Client: Which surface of the target does this nanobody cover?

Consultant: A mostly helical face of a Nitrosomonas protein with a putative MazG NTP pyrophosphohydrolase catalytic core, where acidic side chains border a hydrophobic patch.

Client: Here are the sequences, numbered sequentially rather than by an antibody scheme.

Target: MNELIQKVTTWAEERNLIAGSDPKIQTLKLISEAGKLSRSIANRKDCRNDVGDCFVVIIVLSAMDKYNIGEFIARSDLSKIDDDHDAISSFMYELWEEFGVLSDAINKGNPYRAILDDLLIILSGIARFYNYSLEECLEVAYHHIKD

Starting nanobody: QVQLQESGGGLVQAGGSLRLSCAASGSLARYKVAGWYRQAPGKEREFVAGILRIGFADYADSVKGRFTISRDNAKNTVYLQMNSLKPEDTAVYYCAVGPPGVGLRDMYEPRYAAYWGQGTQVTVSS

Predicted starting complex, target first:
Amino acid sequence: MNELIQKVTTWAEERNLIAGSDPKIQTLKLISEAGKLSRSIANRKDCRNDVGDCFVVIIVLSAMDKYNIGEFIARSDLSKIDDDHDAISSFMYELWEEFGVLSDAINKGNPYRAILDDLLIILSGIARFYNYSLEECLEVAYHHIKD
Amino acid sequence: QVQLQESGGGLVQAGGSLRLSCAASGSLARYKVAGWYRQAPGKEREFVAGILRIGFADYADSVKGRFTISRDNAKNTVYLQMNSLKPEDTAVYYCAVGPPGVGLRDMYEPRYAAYWGQGTQVTVSS
Repeated sequence: MNELIQKVTTWAEERNLIAGSDPKIQTLKLISEAGKLSRSIANRKDCRNDVGDCFVVIIVLSAMDKYNIGEFIARSDLSKIDDDHDAISSFMYELWEEFGVLSDAINKGNPYRAILDDLLIILSGIARFYNYSLEECLEVAYHHIKD
Repeated sequence: QVQLQESGGGLVQAGGSLRLSCAASGSLARYKVAGWYRQAPGKEREFVAGILRIGFADYADSVKGRFTISRDNAKNTVYLQMNSLKPEDTAVYYCAVGPPGVGLRDMYEPRYAAYWGQGTQVTVSS
């Protein structure tokens, strides 16, 4: 996982997506990727790329704050999320609520590192609901963007 | 505004178990993060365990593998199952919830909690 996060970070640096962008622009991009995720889920399509694309934007946001989100991943067992939830909609509502929290924090200039951690937890729950890993989703997305 | 009430504390011998409950007066589901904290005599209140509304939990290193936090949003209750108790676990245990915008990692610091219970005493004798 950490090696893949570093590859995505390097990819973003090479394209000036960290120094040449800002958190408000990346939050709008995150909303766009989450919209595609919602559409894939609604149409019963493979959502791995959409989950991964959300994760890519989260990595860019972490890098903008000089936050090593790989440390959170390394110390956390994201496979341990309780999957007794009856419906994917519960995770999707959590995701959209958390985007609101992120948006408010960025607009107010408040810290957002813990919000990014919680977003990854929610995305891992979404991936696990479909029997995917968060790492698998990021790998799919990275293969699409690296070229 | 939520009111929180802890119960289930008591006296137990080392190696024993206790289950703490924290009843919320309103909808617990409104609060993304709930947690358990403890305060030993003469010491500062410290994080024990926290849990997200979606069921992801994290723990202080000193209690990992021995304690399990859970929440039942339908019953508006947070639980702490404490196993393999040690004398150093002796403290007043508090439950708390976080305000909007506070993440699980923020709740490691008690100052980020919004609403607190009154506490329940846990005493572990050797």

Consultant: Nothing here is measured; all structures and effects on binding are computed. Each step mutates the baseline, the best binder so far.

Client: What happens to binding when the binder carries D106E?

Consultant: It probably deteriorates, so D106 stays. This CDR3 residue only grazes target A114, yet glutamate leaves no reliable pose. That faint contact doesn't explain the loss.

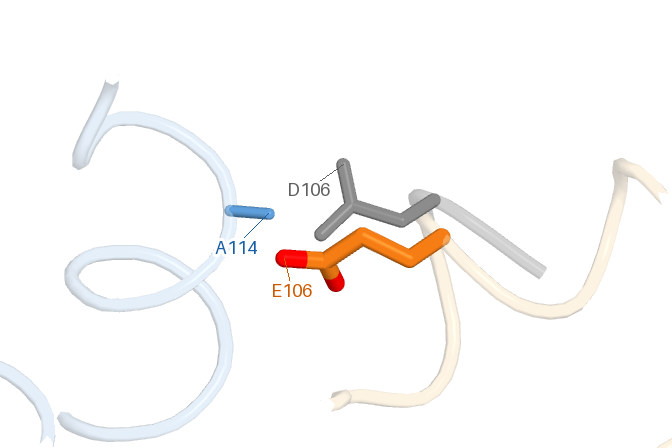
D106E beside target A114, with the old side chain gray, the new one orange and target residues blue. Here and below, any dashes link polar atoms that lie close in one sampled model; the discussion ignores those that don't recur across predictions.

Client: Imagine only Y108H differs from the baseline. How does affinity compare?

Consultant: Predicted affinity is higher, and H108 joins the baseline. Neither side chain at this CDR3 position touches the target steadily, so the cause is unclear.

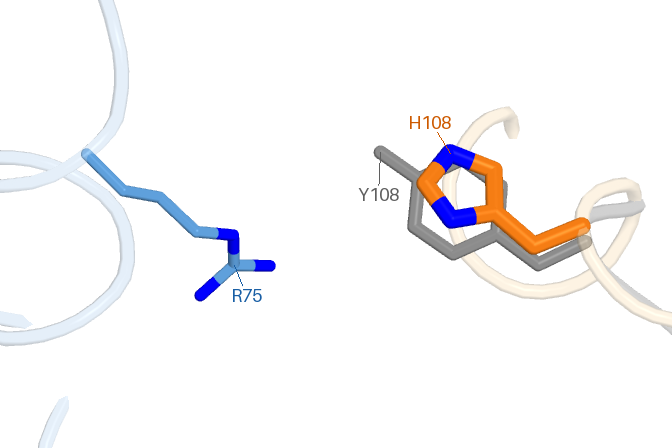
Y108H with target R75.

Client: With F56Y, G101D and R105S, would binding remain the same?

Consultant: No, it is expected to increase, and all three carry forward. In CDR2, tyrosine keeps phenylalanine's packing against target L78, I81 and I121. In CDR3, position 101 stays peripheral. S105 hydrogen-bonds to target D117, giving up arginine's salt bridge there and its bond to Y67, but perhaps easing repulsion from target R75. No single mutation can take the credit.

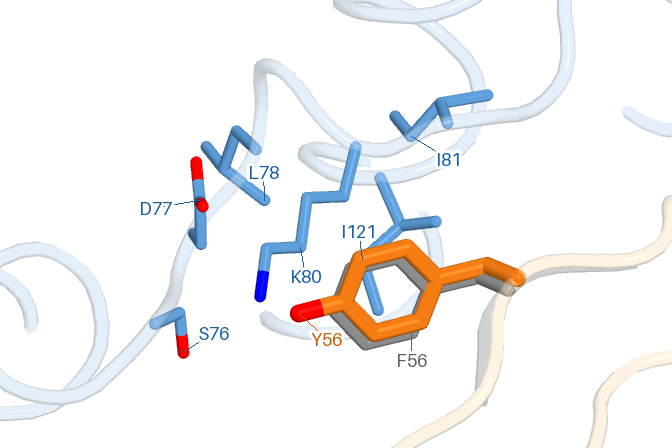
F56Y among target L78, I81 and I121.

Client: Do L52F, R53K and L104F compromise recognition?

Consultant: Yes, severely in the prediction, so they are dropped. K53 retains the salt bridges to target E94 and E97, while F52 adds contact with target I122 and F104 with I121. The rings may crowd the patch, but the contacts show no clear culprit.

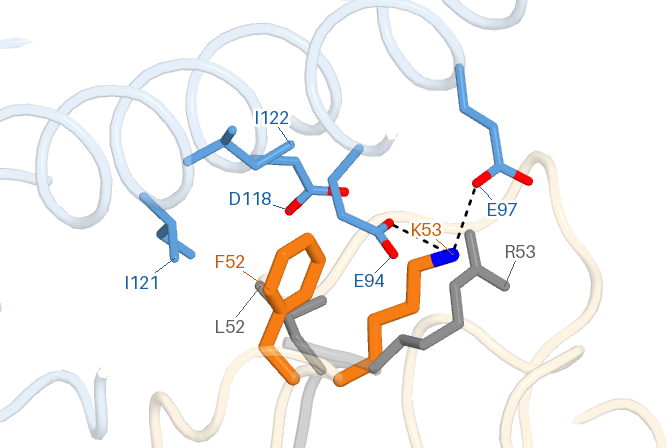
R53K and L52F with target E94, E97, D118, I121 and I122.

Client: Give me a call on Y56K, G103S and D106S: keep, cut or indifferent?

Consultant: Cut; modelled binding worsens sharply, with no credible pose. Lysine puts a charge where tyrosine meets hydrophobic target L78, I81 and I121, a plausible cost, though the CDR3 serines may contribute.

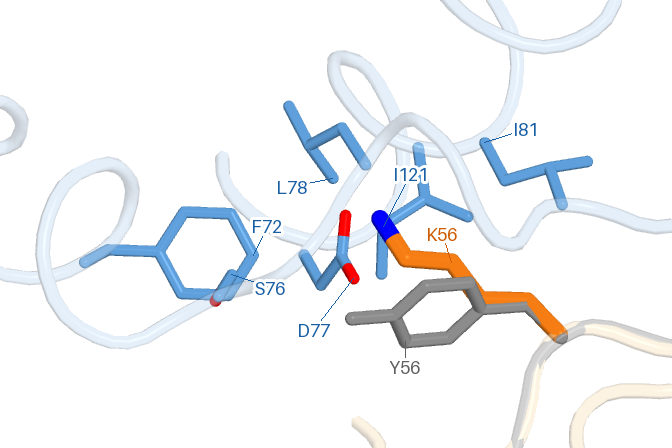
Y56K laid onto the earlier pose, near target L78, I81 and I121.

Client: Is the variant with L52N, L104K and D106L stronger or weaker?

Consultant: Much weaker by prediction, so the baseline stands. Binder L52 normally rests against target D118 and I121, and binder L104's backbone bonds to D118. The variant has no dependable placement, perhaps because both leucines become polar.

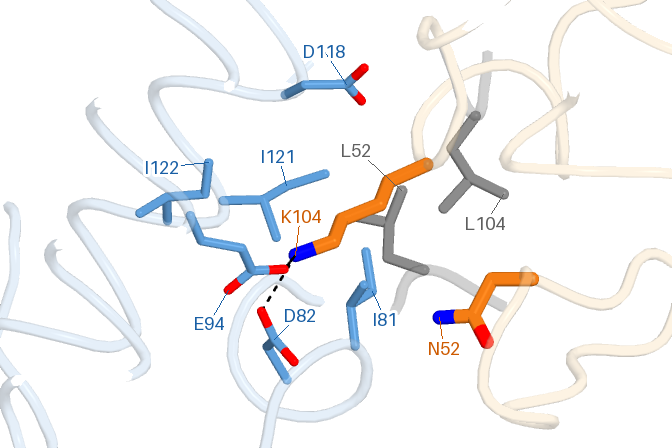
L104K and L52N with target D118, I121 and I122.

Client: What does Y56G do to binding?

Consultant: It probably improves it, and G56 is kept. The ring's packing on target L78, I81 and I121 largely vanishes, but its CDR2 neighbours engage. A57 forms a backbone-to-backbone hydrogen bond with target D77, Y59 leans on that same residue, and D58 pairs with target R75. Glycine's small size and flexibility may let the loop settle closer.

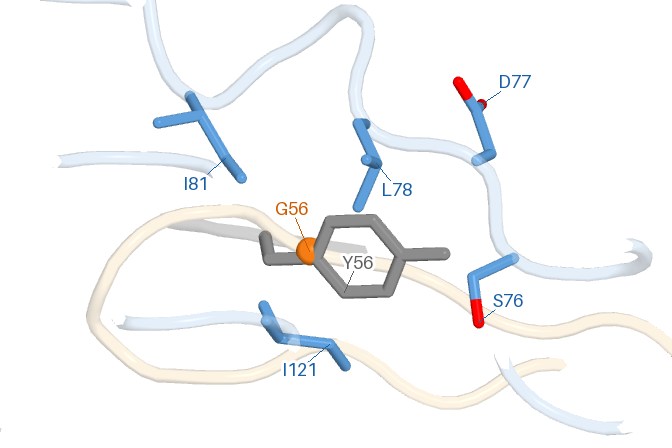
Y56G with target D77, L78, I81 and I121.

Client: Picture the baseline with just G103A. How does affinity compare?

Consultant: Computed affinity is far lower, so the baseline is unchanged. Glycine only skims target A114 and D118. The added methyl presses on A114, but binder D106 loses that contact and binder Y59 loses target D77, suggesting a disturbed fit in this background.

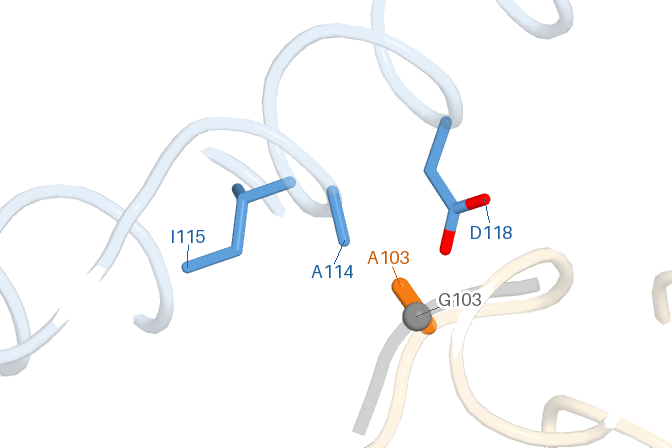
G103A beside target A114, I115 and D118.

Client: If I54Q, L104M and S105T were the only differences, would binding hold level?

Consultant: No, it is predicted to fall steeply, and none is kept. In the baseline, I54 nestles against target E94, I121 and I122, while binder L104 and S105 bond to target D118 and D117. No trustworthy pose remains. Burying a polar glutamine could be responsible, but it isn't tested alone.

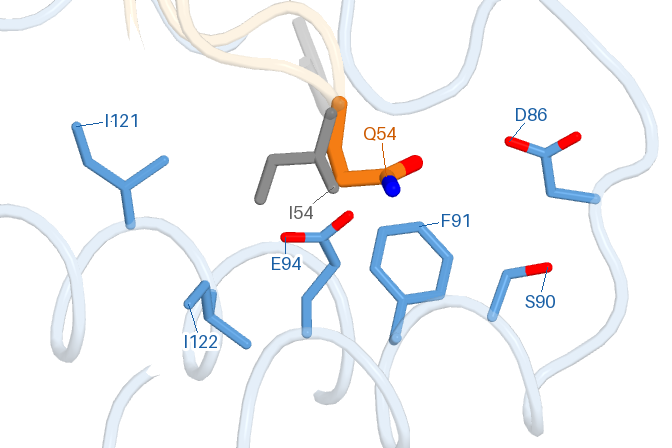
I54Q laid onto the earlier pose, among target F91, E94, I121 and I122.

Client: Is recognition compromised by D101G, G103A and S105R?

Consultant: No, predicted recognition improves, making this the baseline. Position 101 still just brushes target V101, and A103 meets target A114. Where serine touches target F72 and bonds to D117, arginine salt-bridges D117, hydrogen-bonds to Y67 and lies along Y67, F72 and A114. Binder Y59 and framework D61 also gain bonds to target R75. Since G103A alone fares badly, its effect seems to depend on its companions, or to be outweighed by them.

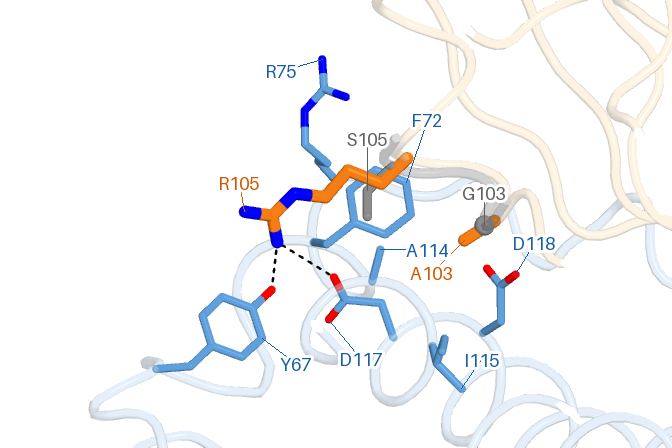
S105R and G103A with target Y67, F72, A114 and D117.

Client: Keep, cut or indifferent on K32H, G55E and A57S?

Consultant: Cut; expected binding is far worse, and the pose is uncertain. In CDR1, K32 bridges target E98 and D118, which a mostly neutral histidine would do poorly. E55 may also repel target D77, the backbone partner of binder A57.

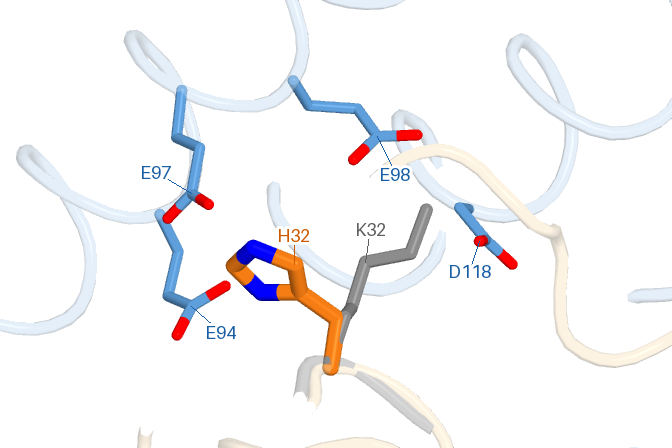
K32H laid onto the earlier pose, near target E98 and D118.

Client: Does I54F make a stronger or weaker binder?

Consultant: A far weaker one in the model, so I54 stays. Isoleucine touches target F91, E94, I121 and I122; phenylalanine keeps only F91 and E94. The binder shifts, breaking its A57 bond to target D77 and its D58 bridge to target R75. The pocket apparently selects for shape as well as hydrophobicity.

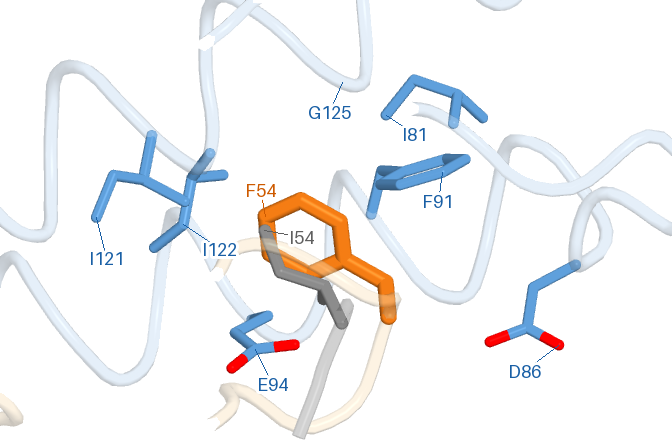
I54F among target F91, E94, I121 and I122.

Client: What happens to binding with R53H?

Consultant: It probably deteriorates greatly, so R53 stays. This CDR2 arginine bridges target E94 and E97, whereas histidine yields no convincing pose. It is likely too short and too weakly charged to span them.

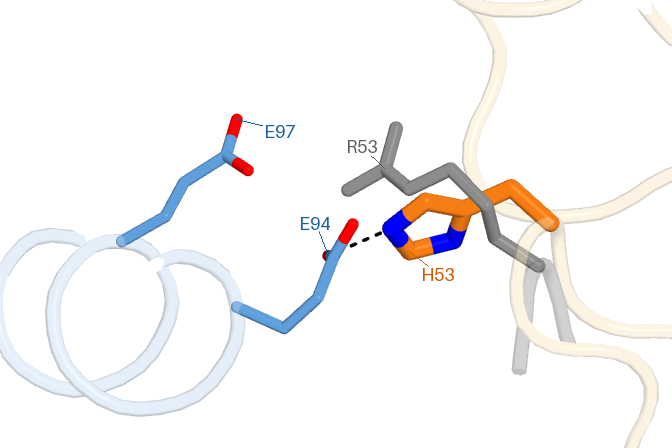
R53H with target E94 and E97.

Client: Imagine I54Y, D106W and H108E together. Where does affinity land?

Consultant: Far below the baseline, by prediction, so all are discarded. The binder cannot be placed reliably. D106 and H108 make only glancing contacts, while tyrosine puts a ring into I54's pocket. That echoes I54F, though even D106E is unfavorable, so blame may be shared.

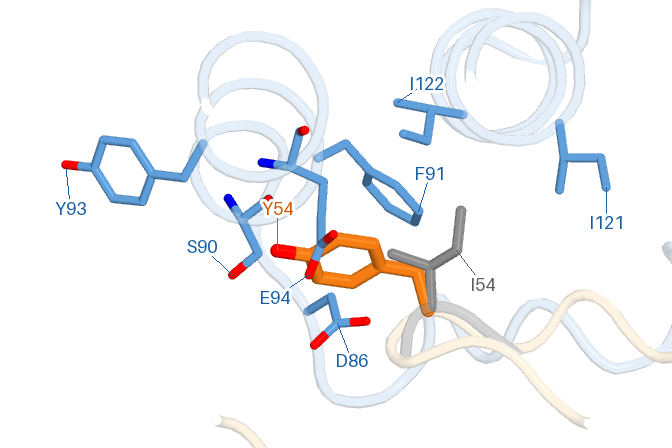
I54Y laid onto the earlier pose, among target F91, E94, I121 and I122.

Client: Would binding stay the same with K32R, A57T and H108I?

Consultant: No, it is computed to drop heavily, and the baseline holds. With no settled pose, K32's bridges to target E98 and D118 and A57's bond to target D77 are in doubt. Arginine preserves the charge, so its shape or the other mutations may be at fault.

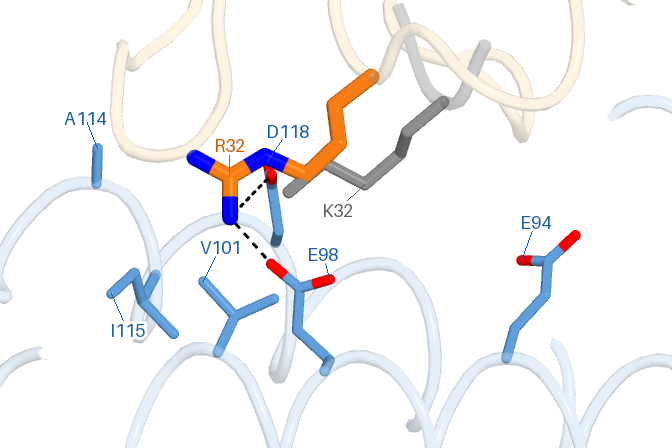
K32R with target E94, E98 and D118.

Client: Do A57Q, Y59D and R105K compromise recognition?

Consultant: Yes, predicted recognition suffers badly, and they are rejected. No clear pose emerges. Y59D puts an acid where tyrosine rests on target D77, and lysine may not reproduce arginine's contacts with target Y67, F72 and D117. Their effects can't be separated from A57Q's.

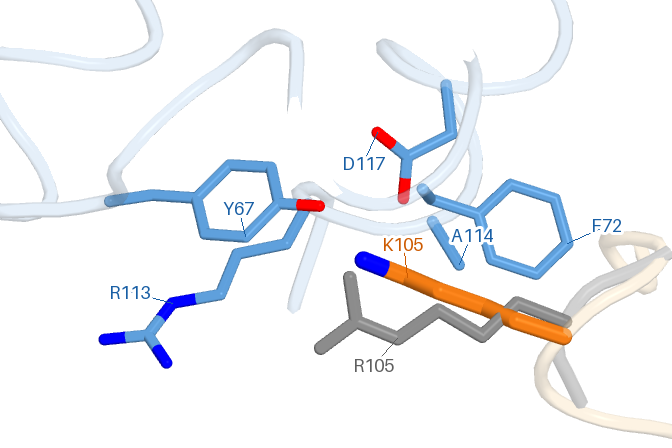
R105K laid onto the earlier pose, near target Y67, F72 and D117.

Client: Which design comes out best?

Consultant: The one differing from the start by F56G, G103A and Y108H, predicted to bind far better.

Final nanobody: QVQLQESGGGLVQAGGSLRLSCAASGSLARYKVAGWYRQAPGKEREFVAGILRIGGADYADSVKGRFTISRDNAKNTVYLQMNSLKPEDTAVYYCAVGPPGVALRDMHEPRYAAYWGQGTQVTVSS

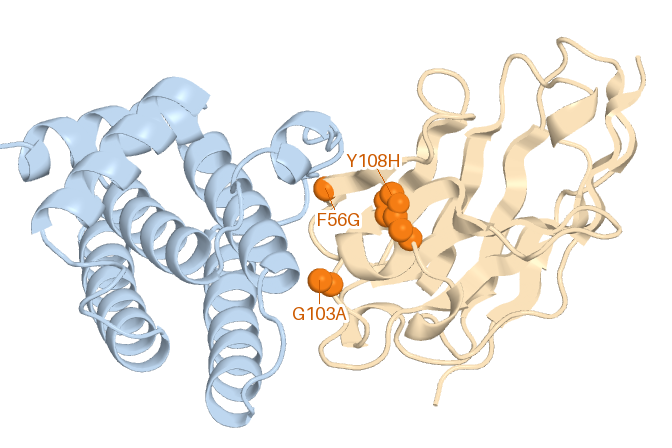
The final complex, with the target pale blue, the binder pale orange and side chains differing from the start as orange spheres.

Client: What does this target want from a binder?

Consultant: The predictions favor long, positive side chains facing its acids: binder K32 at target E98 and D118, R53 at E94 and E97, and R105 at D117, although serine serves there in earlier baselines. They favor aliphatic binder residues at 52, 54 and 104, with the clearest evidence for I54. Glycine at 56 appears to let binder positions 57 to 59 engage target R75 and D77. Histidine is favored at 108 without an evident reason, and alanine at 103 only alongside G101 and R105. They argue against rings at 54, histidine at 53 and glutamate at 106, and more tentatively against polar replacements on the hydrophobic patch.